A minibinder against a CHRD domain-containing protein

The starting design is a helical minibinder of 63 residues that rests its second and third helices against its target, a CHRD domain-containing protein.

Target sequence: MHKAFTVSLCALTASMAMLSASSVQAATEKMHVTMTAAQEVPPNDSKATGTARFRFNPATKEVTWSITTKDLSSAAVAAHIHGPAAPGANAGVVINLAPNGMANPLKGSAKLTDDQVVDLLGGKDYVNVHTTTNPKGEIRGQITP

Starting binder sequence: SEEAKKSIEKQLGDASPEEAIKELFSMRDAVKEAAGGDYASEAFKESMSAIVEVLVDVRAAQQ

Most contacts fall on a helical stretch of the target from D114 to G122. Binder R28, K32, M48 and S49 meet its acidic residues, while binder F25, V52 and L55 lie against its nonpolar ones. Nearby, binder V56 touches target P58 in a loop, and binder R59 reaches target E29 on a strand.

All structures and binding outcomes here are computed predictions, not experimental measurements. Each variant is made from, and compared with, the best design so far, called the reference. Replacements are always in the binder.

Variant 1. R59->K replaces a helix 3 arginine that lies against target E29, L121 and P145, forming a salt bridge with E29 and a hydrogen bond to the L121 backbone. The replacement is predicted to make the design bind worse. No reliable bound arrangement emerges, but the likely issue is that lysine keeps the charge without arginine's reach or branched hydrogen-bonding group.

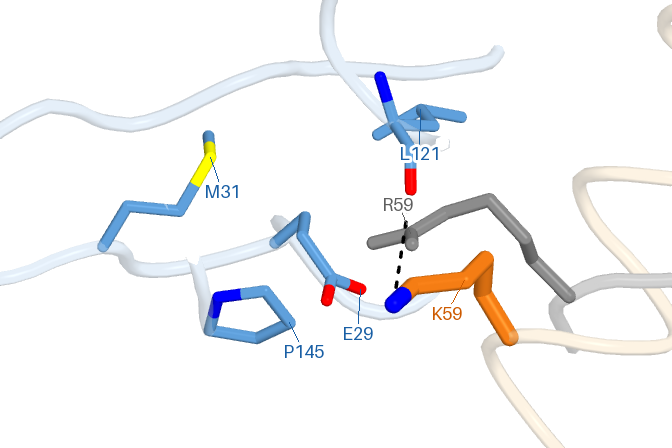
R59->K, with the old side chain in gray, the new one in orange, and target E29, M31, L121 and P145 in blue. Dashes in these pictures mark polar contacts in a single prediction; the text follows the consensus of the predictions, so the two can differ.

Variant 2. M48->K changes a helix 3 methionine that rests against target D114 and D115. Computationally, this variant binds less favorably than the reference. Its placement is uncertain. Although lysine seems a natural partner for aspartates, methionine may supply packing that a charged tip cannot.

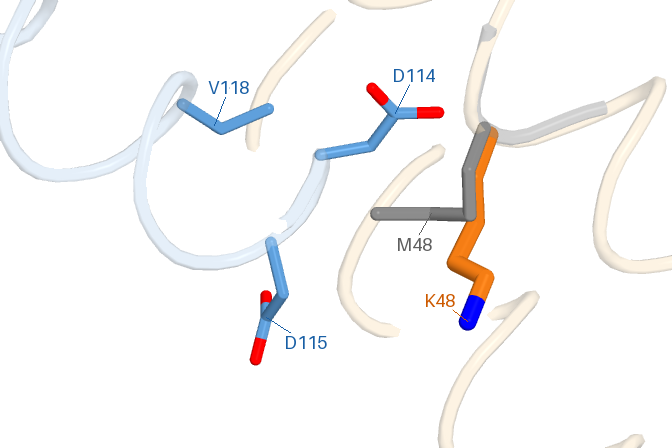
M48->K overlaid on the reference pose, near target D114, D115 and V118.

Variant 3. R28->I removes a helix 2 arginine that forms salt bridges with target D115 and D119, hydrogen-bonds to the D115 backbone and touches V118. Put simply, the binder is expected to stick less tightly. Its new contacts cannot be assigned, but isoleucine can make none of those polar interactions, which probably explains the loss.

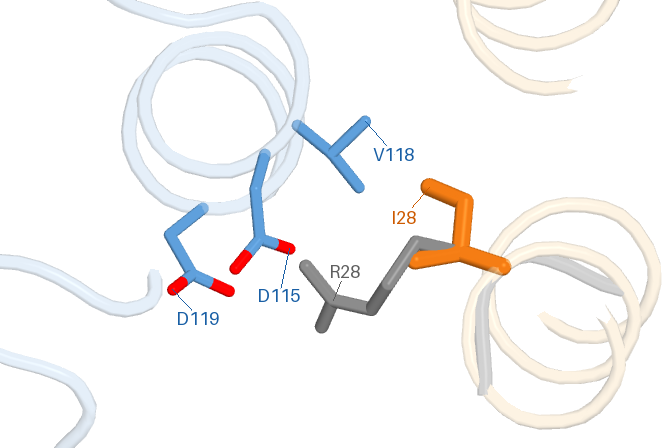
R28->I overlaid on the reference pose, near target D115, V118 and D119.

Variant 4. F25->K replaces a helix 2 aromatic ring lying over target V118, G122 and K124. Predicted binding worsens. The variant has no dependable pose; plausibly, a positive charge is unwelcome on a largely nonpolar patch beside target K124.

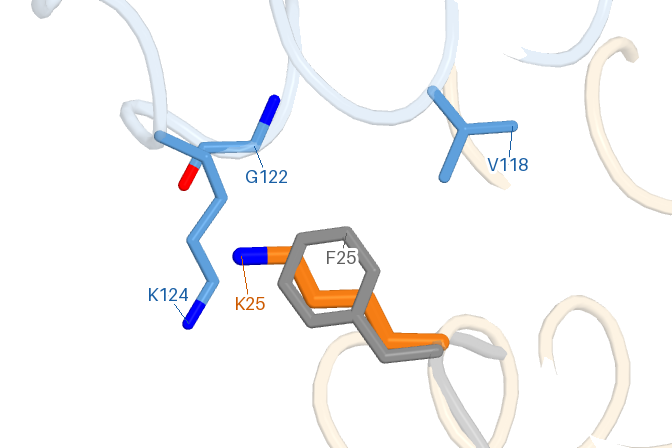
F25->K overlaid on the reference pose, near target V118, G122 and K124.

Variant 5. R28->L + R59->H changes both the arginine paired with target D115 and D119 and the one paired with target E29. Together they make the design bind worse in the prediction. The modelled complex is too uncertain to read. Lost salt bridges are a likely cause, though neither replacement is tested alone.

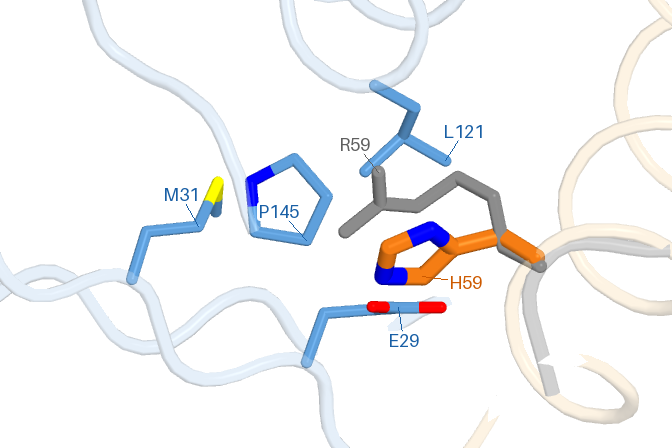
R59->H from this pair, overlaid on the reference pose near target E29, M31, L121 and P145.

Variant 6. L55->K + R59->H replaces the helix 3 leucine touching target V118 and L121, along with the arginine that reaches target E29. Computed binding compares unfavorably with the reference. No trustworthy contacts emerge. Burying a lysine against nonpolar residues could be costly, but so could losing the arginine.

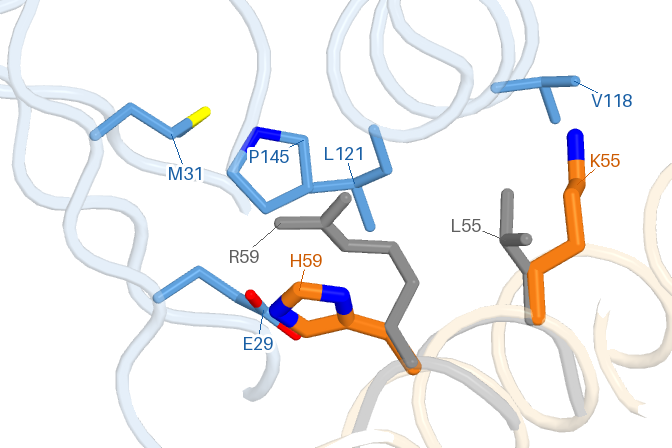
L55->K + R59->H overlaid on the reference pose, near target E29, M31, V118, L121 and P145.

Variant 7. R28->K puts a different positive residue in place of the arginine spanning target D115 and D119. The binder is predicted to hold the target less tightly. Its position is unresolved, but the result suggests that charge alone is insufficient: arginine's flat guanidinium group can engage several oxygens in a way lysine may not reproduce.

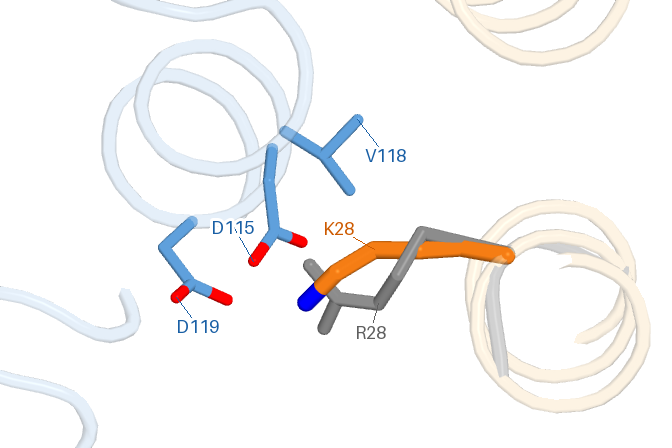
R28->K overlaid on the reference pose, near target D115, V118 and D119.

Variant 8. F25->K + A60->M replaces the ring over target V118, G122 and K124, plus a helix 3 alanine with no consistent target contact. Modelled binding worsens, so the starting design remains the reference. There is no convincing pose, and the methionine evidently does not make up for the lysine, which is unfavorable alone.

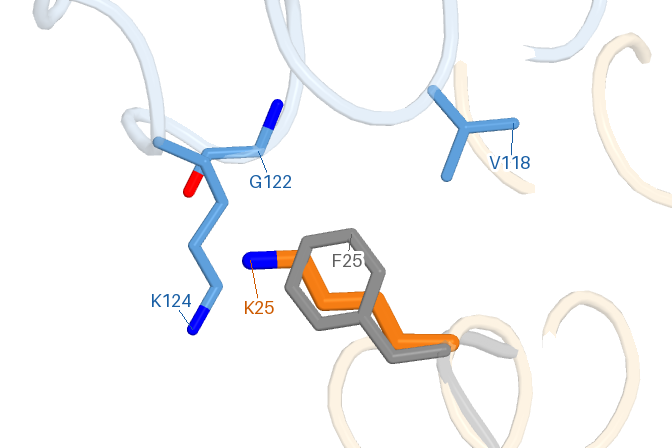
F25->K from this pair, overlaid on the reference pose near target V118, G122 and K124.

Variant 9. F44->H + E46->A changes two helix 3 residues, neither in steady contact with the target. The pair is predicted to make the design bind better, and this variant becomes the reference. The binder shifts on the target, yet neither new residue makes a lasting contact. The contacts do not explain the gain, and neither replacement can be credited separately.

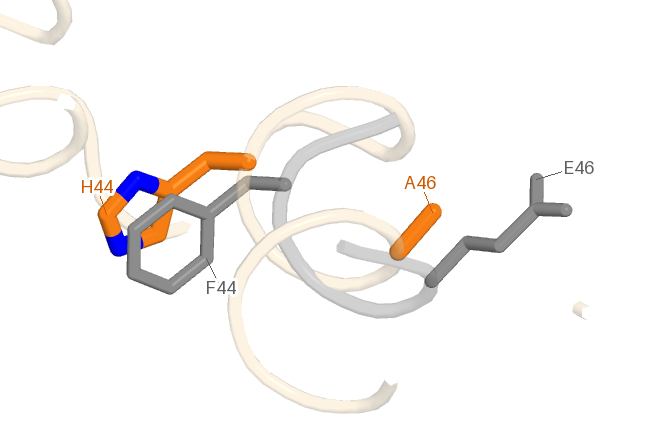
F44->H + E46->A, with no target residue close enough to draw.

Variant 10. F25->I replaces the phenylalanine, which in the current reference touches target V118 and K124. Computationally, this variant binds far more favorably, and it becomes the reference. The binder repositions, with I25 against target G122 and K124 and binder I21 newly touching G122. Glycine has no side chain, so a compact nonpolar partner may let the helices nestle together there.

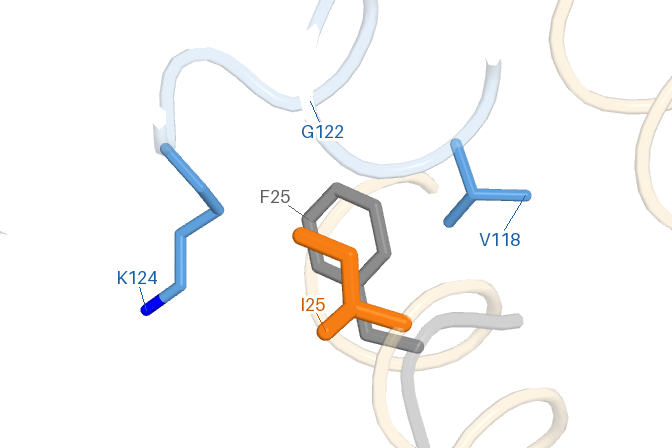
F25->I beside target V118, G122 and K124.

Variant 11. V56->L enlarges the helix 3 valine resting on target P58. Put simply, the binder is expected to stick far less tightly. Leucine still touches target P58 and also reaches L121. Added contact need not help: the longer side chain may crowd a space that valine already fits.

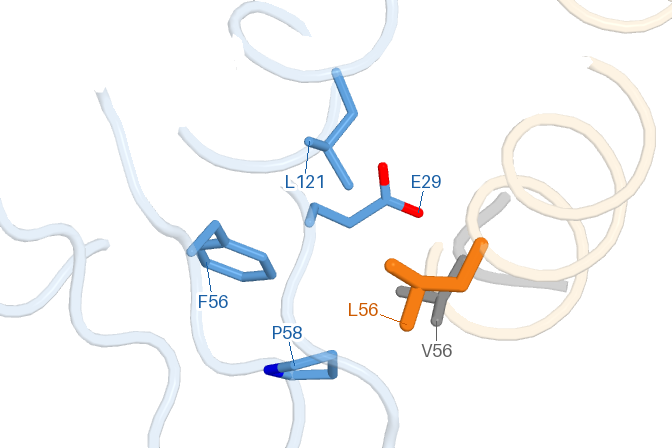
V56->L beside target E29, F56, P58 and L121.

Variant 12. K32->L removes a helix 2 lysine that lies against target D115 and forms a salt bridge with it. Predicted binding worsens sharply. The variant cannot be placed reliably, but leucine would presumably leave this acidic patch short of a charged partner.

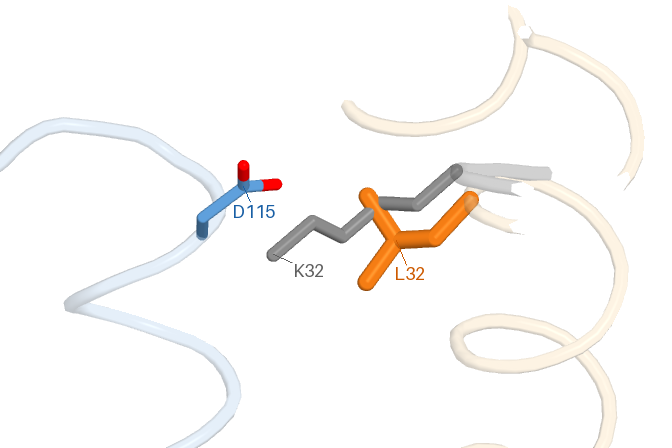
K32->L beside target D115.

Variant 13. V52->Y replaces the helix 3 valine seated against target D114 and V117. In the prediction, it makes the design bind much worse. No clear bound arrangement results, possibly because the tyrosine ring is too bulky to fit between the helices.

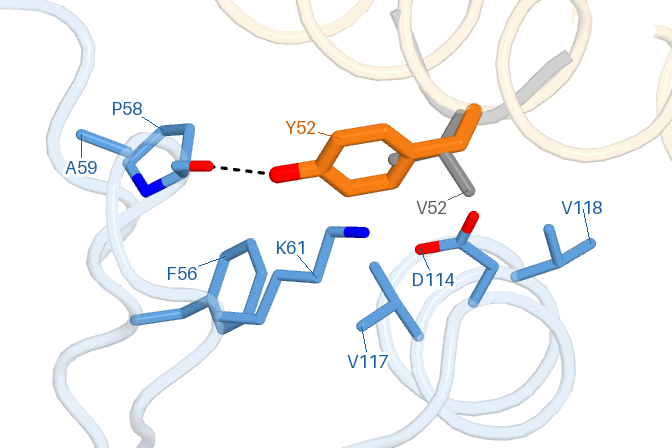
V52->Y among target F56, P58, K61, D114, V117 and V118.

Variant 14. E23->L changes a helix 2 glutamate that has no regular contact with the target. Computed binding compares favorably with the reference, and the replacement is carried forward. Leucine makes no steady contact either, so the interface offers no direct explanation. It might stabilize the binder's own helices.

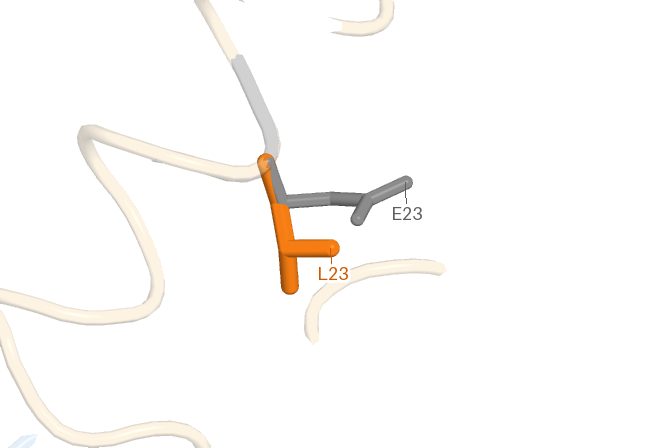
E23->L, with the earlier binder overlaid on the new pose and no target residue close enough to draw.

Variant 15. L12->G + R59->L replaces a helix 1 leucine without steady target contact and the arginine against target E29, L121 and P145. The binder is predicted to stick much less tightly. Binder L59 still touches target L121 and P145 but loses E29 and the backbone hydrogen bond. The pose moves, and binder I21 leaves target G122. The lost polar contacts may be responsible, or binder G12, still off the interface, may loosen the fold.

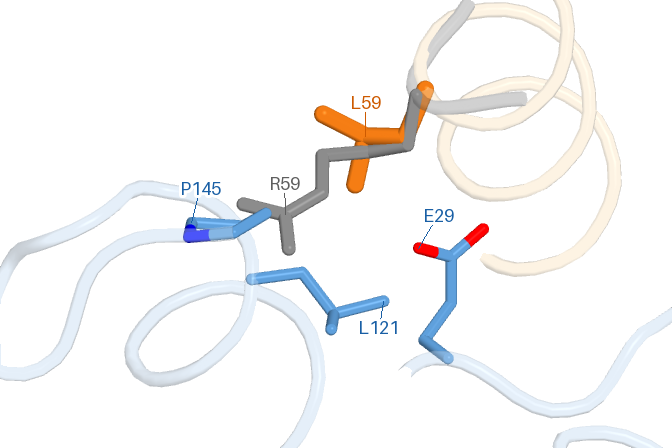
R59->L from this pair near target E29, L121 and P145, with the earlier binder overlaid on the new pose.

Variant 16. I25->H replaces the isoleucine lying on target G122 and K124. Modelled binding worsens greatly. The binder shifts, and histidine touches target V118 and K124 but not G122. These are the contacts phenylalanine had just before its replacement, suggesting that a flat ring suits this spot less well than a branched aliphatic chain.

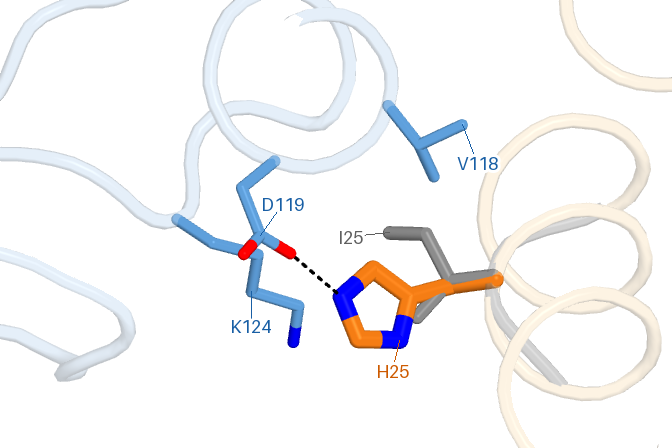
I25->H near target V118, D119 and K124, with the earlier binder overlaid on the new pose.

Variant 17. Q62->R changes a helix 3 glutamine that only grazes target P145. Predicted binding holds about level, and the replacement is not kept. The pose shifts and arginine finds no consistent partner, so this position probably contributes little.

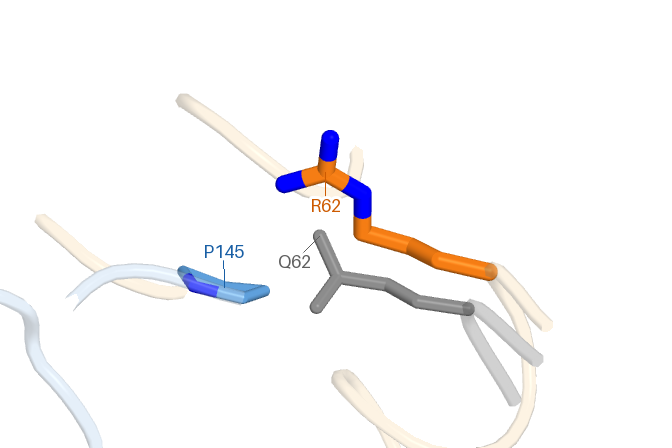
Q62->R beside target P145.

The best design overall is variant 14, carrying E23->L + F25->I + F44->H + E46->A. It is predicted to bind far better than the starting design, and its interface is modelled with confidence.

Final binder sequence: SEEAKKSIEKQLGDASPEEAIKLLISMRDAVKEAAGGDYASEAHKASMSAIVEVLVDVRAAQQ

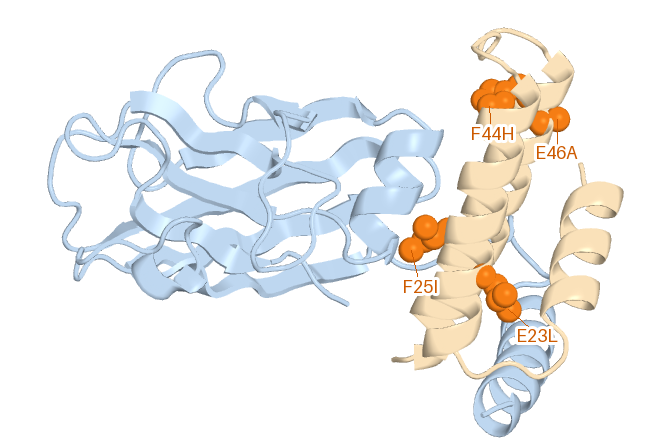
The whole final complex, with the target in pale blue, the binder in pale orange and side chains that differ from the start as orange spheres.

Against this target, the predictions favor positive side chains facing the acidic residues: binder R28 at target D115 and D119, binder K32 at target D115, and binder R59 at target E29 and the L121 backbone. At positions 28 and 59 they favor arginine specifically, since even lysine falls short.

They also favor closely fitted nonpolar side chains. Binder I25 and I21 cover target G122, binder V52 meets target D114 and V117, and binder V56 meets target P58. Binder L55 covers target V118 and L121, though it is never tested alone. Binder M48 rests on target D114 and D115, beside a backbone hydrogen bond between binder S49 and target D114. Away from direct contact, binder L23 and the H44 and A46 pair help predicted binding for unclear reasons.

The predictions argue against removing the salt bridges, placing lysine at binder position 25 or 48, returning a ring to position 25, or enlarging the valines at 52 and 56.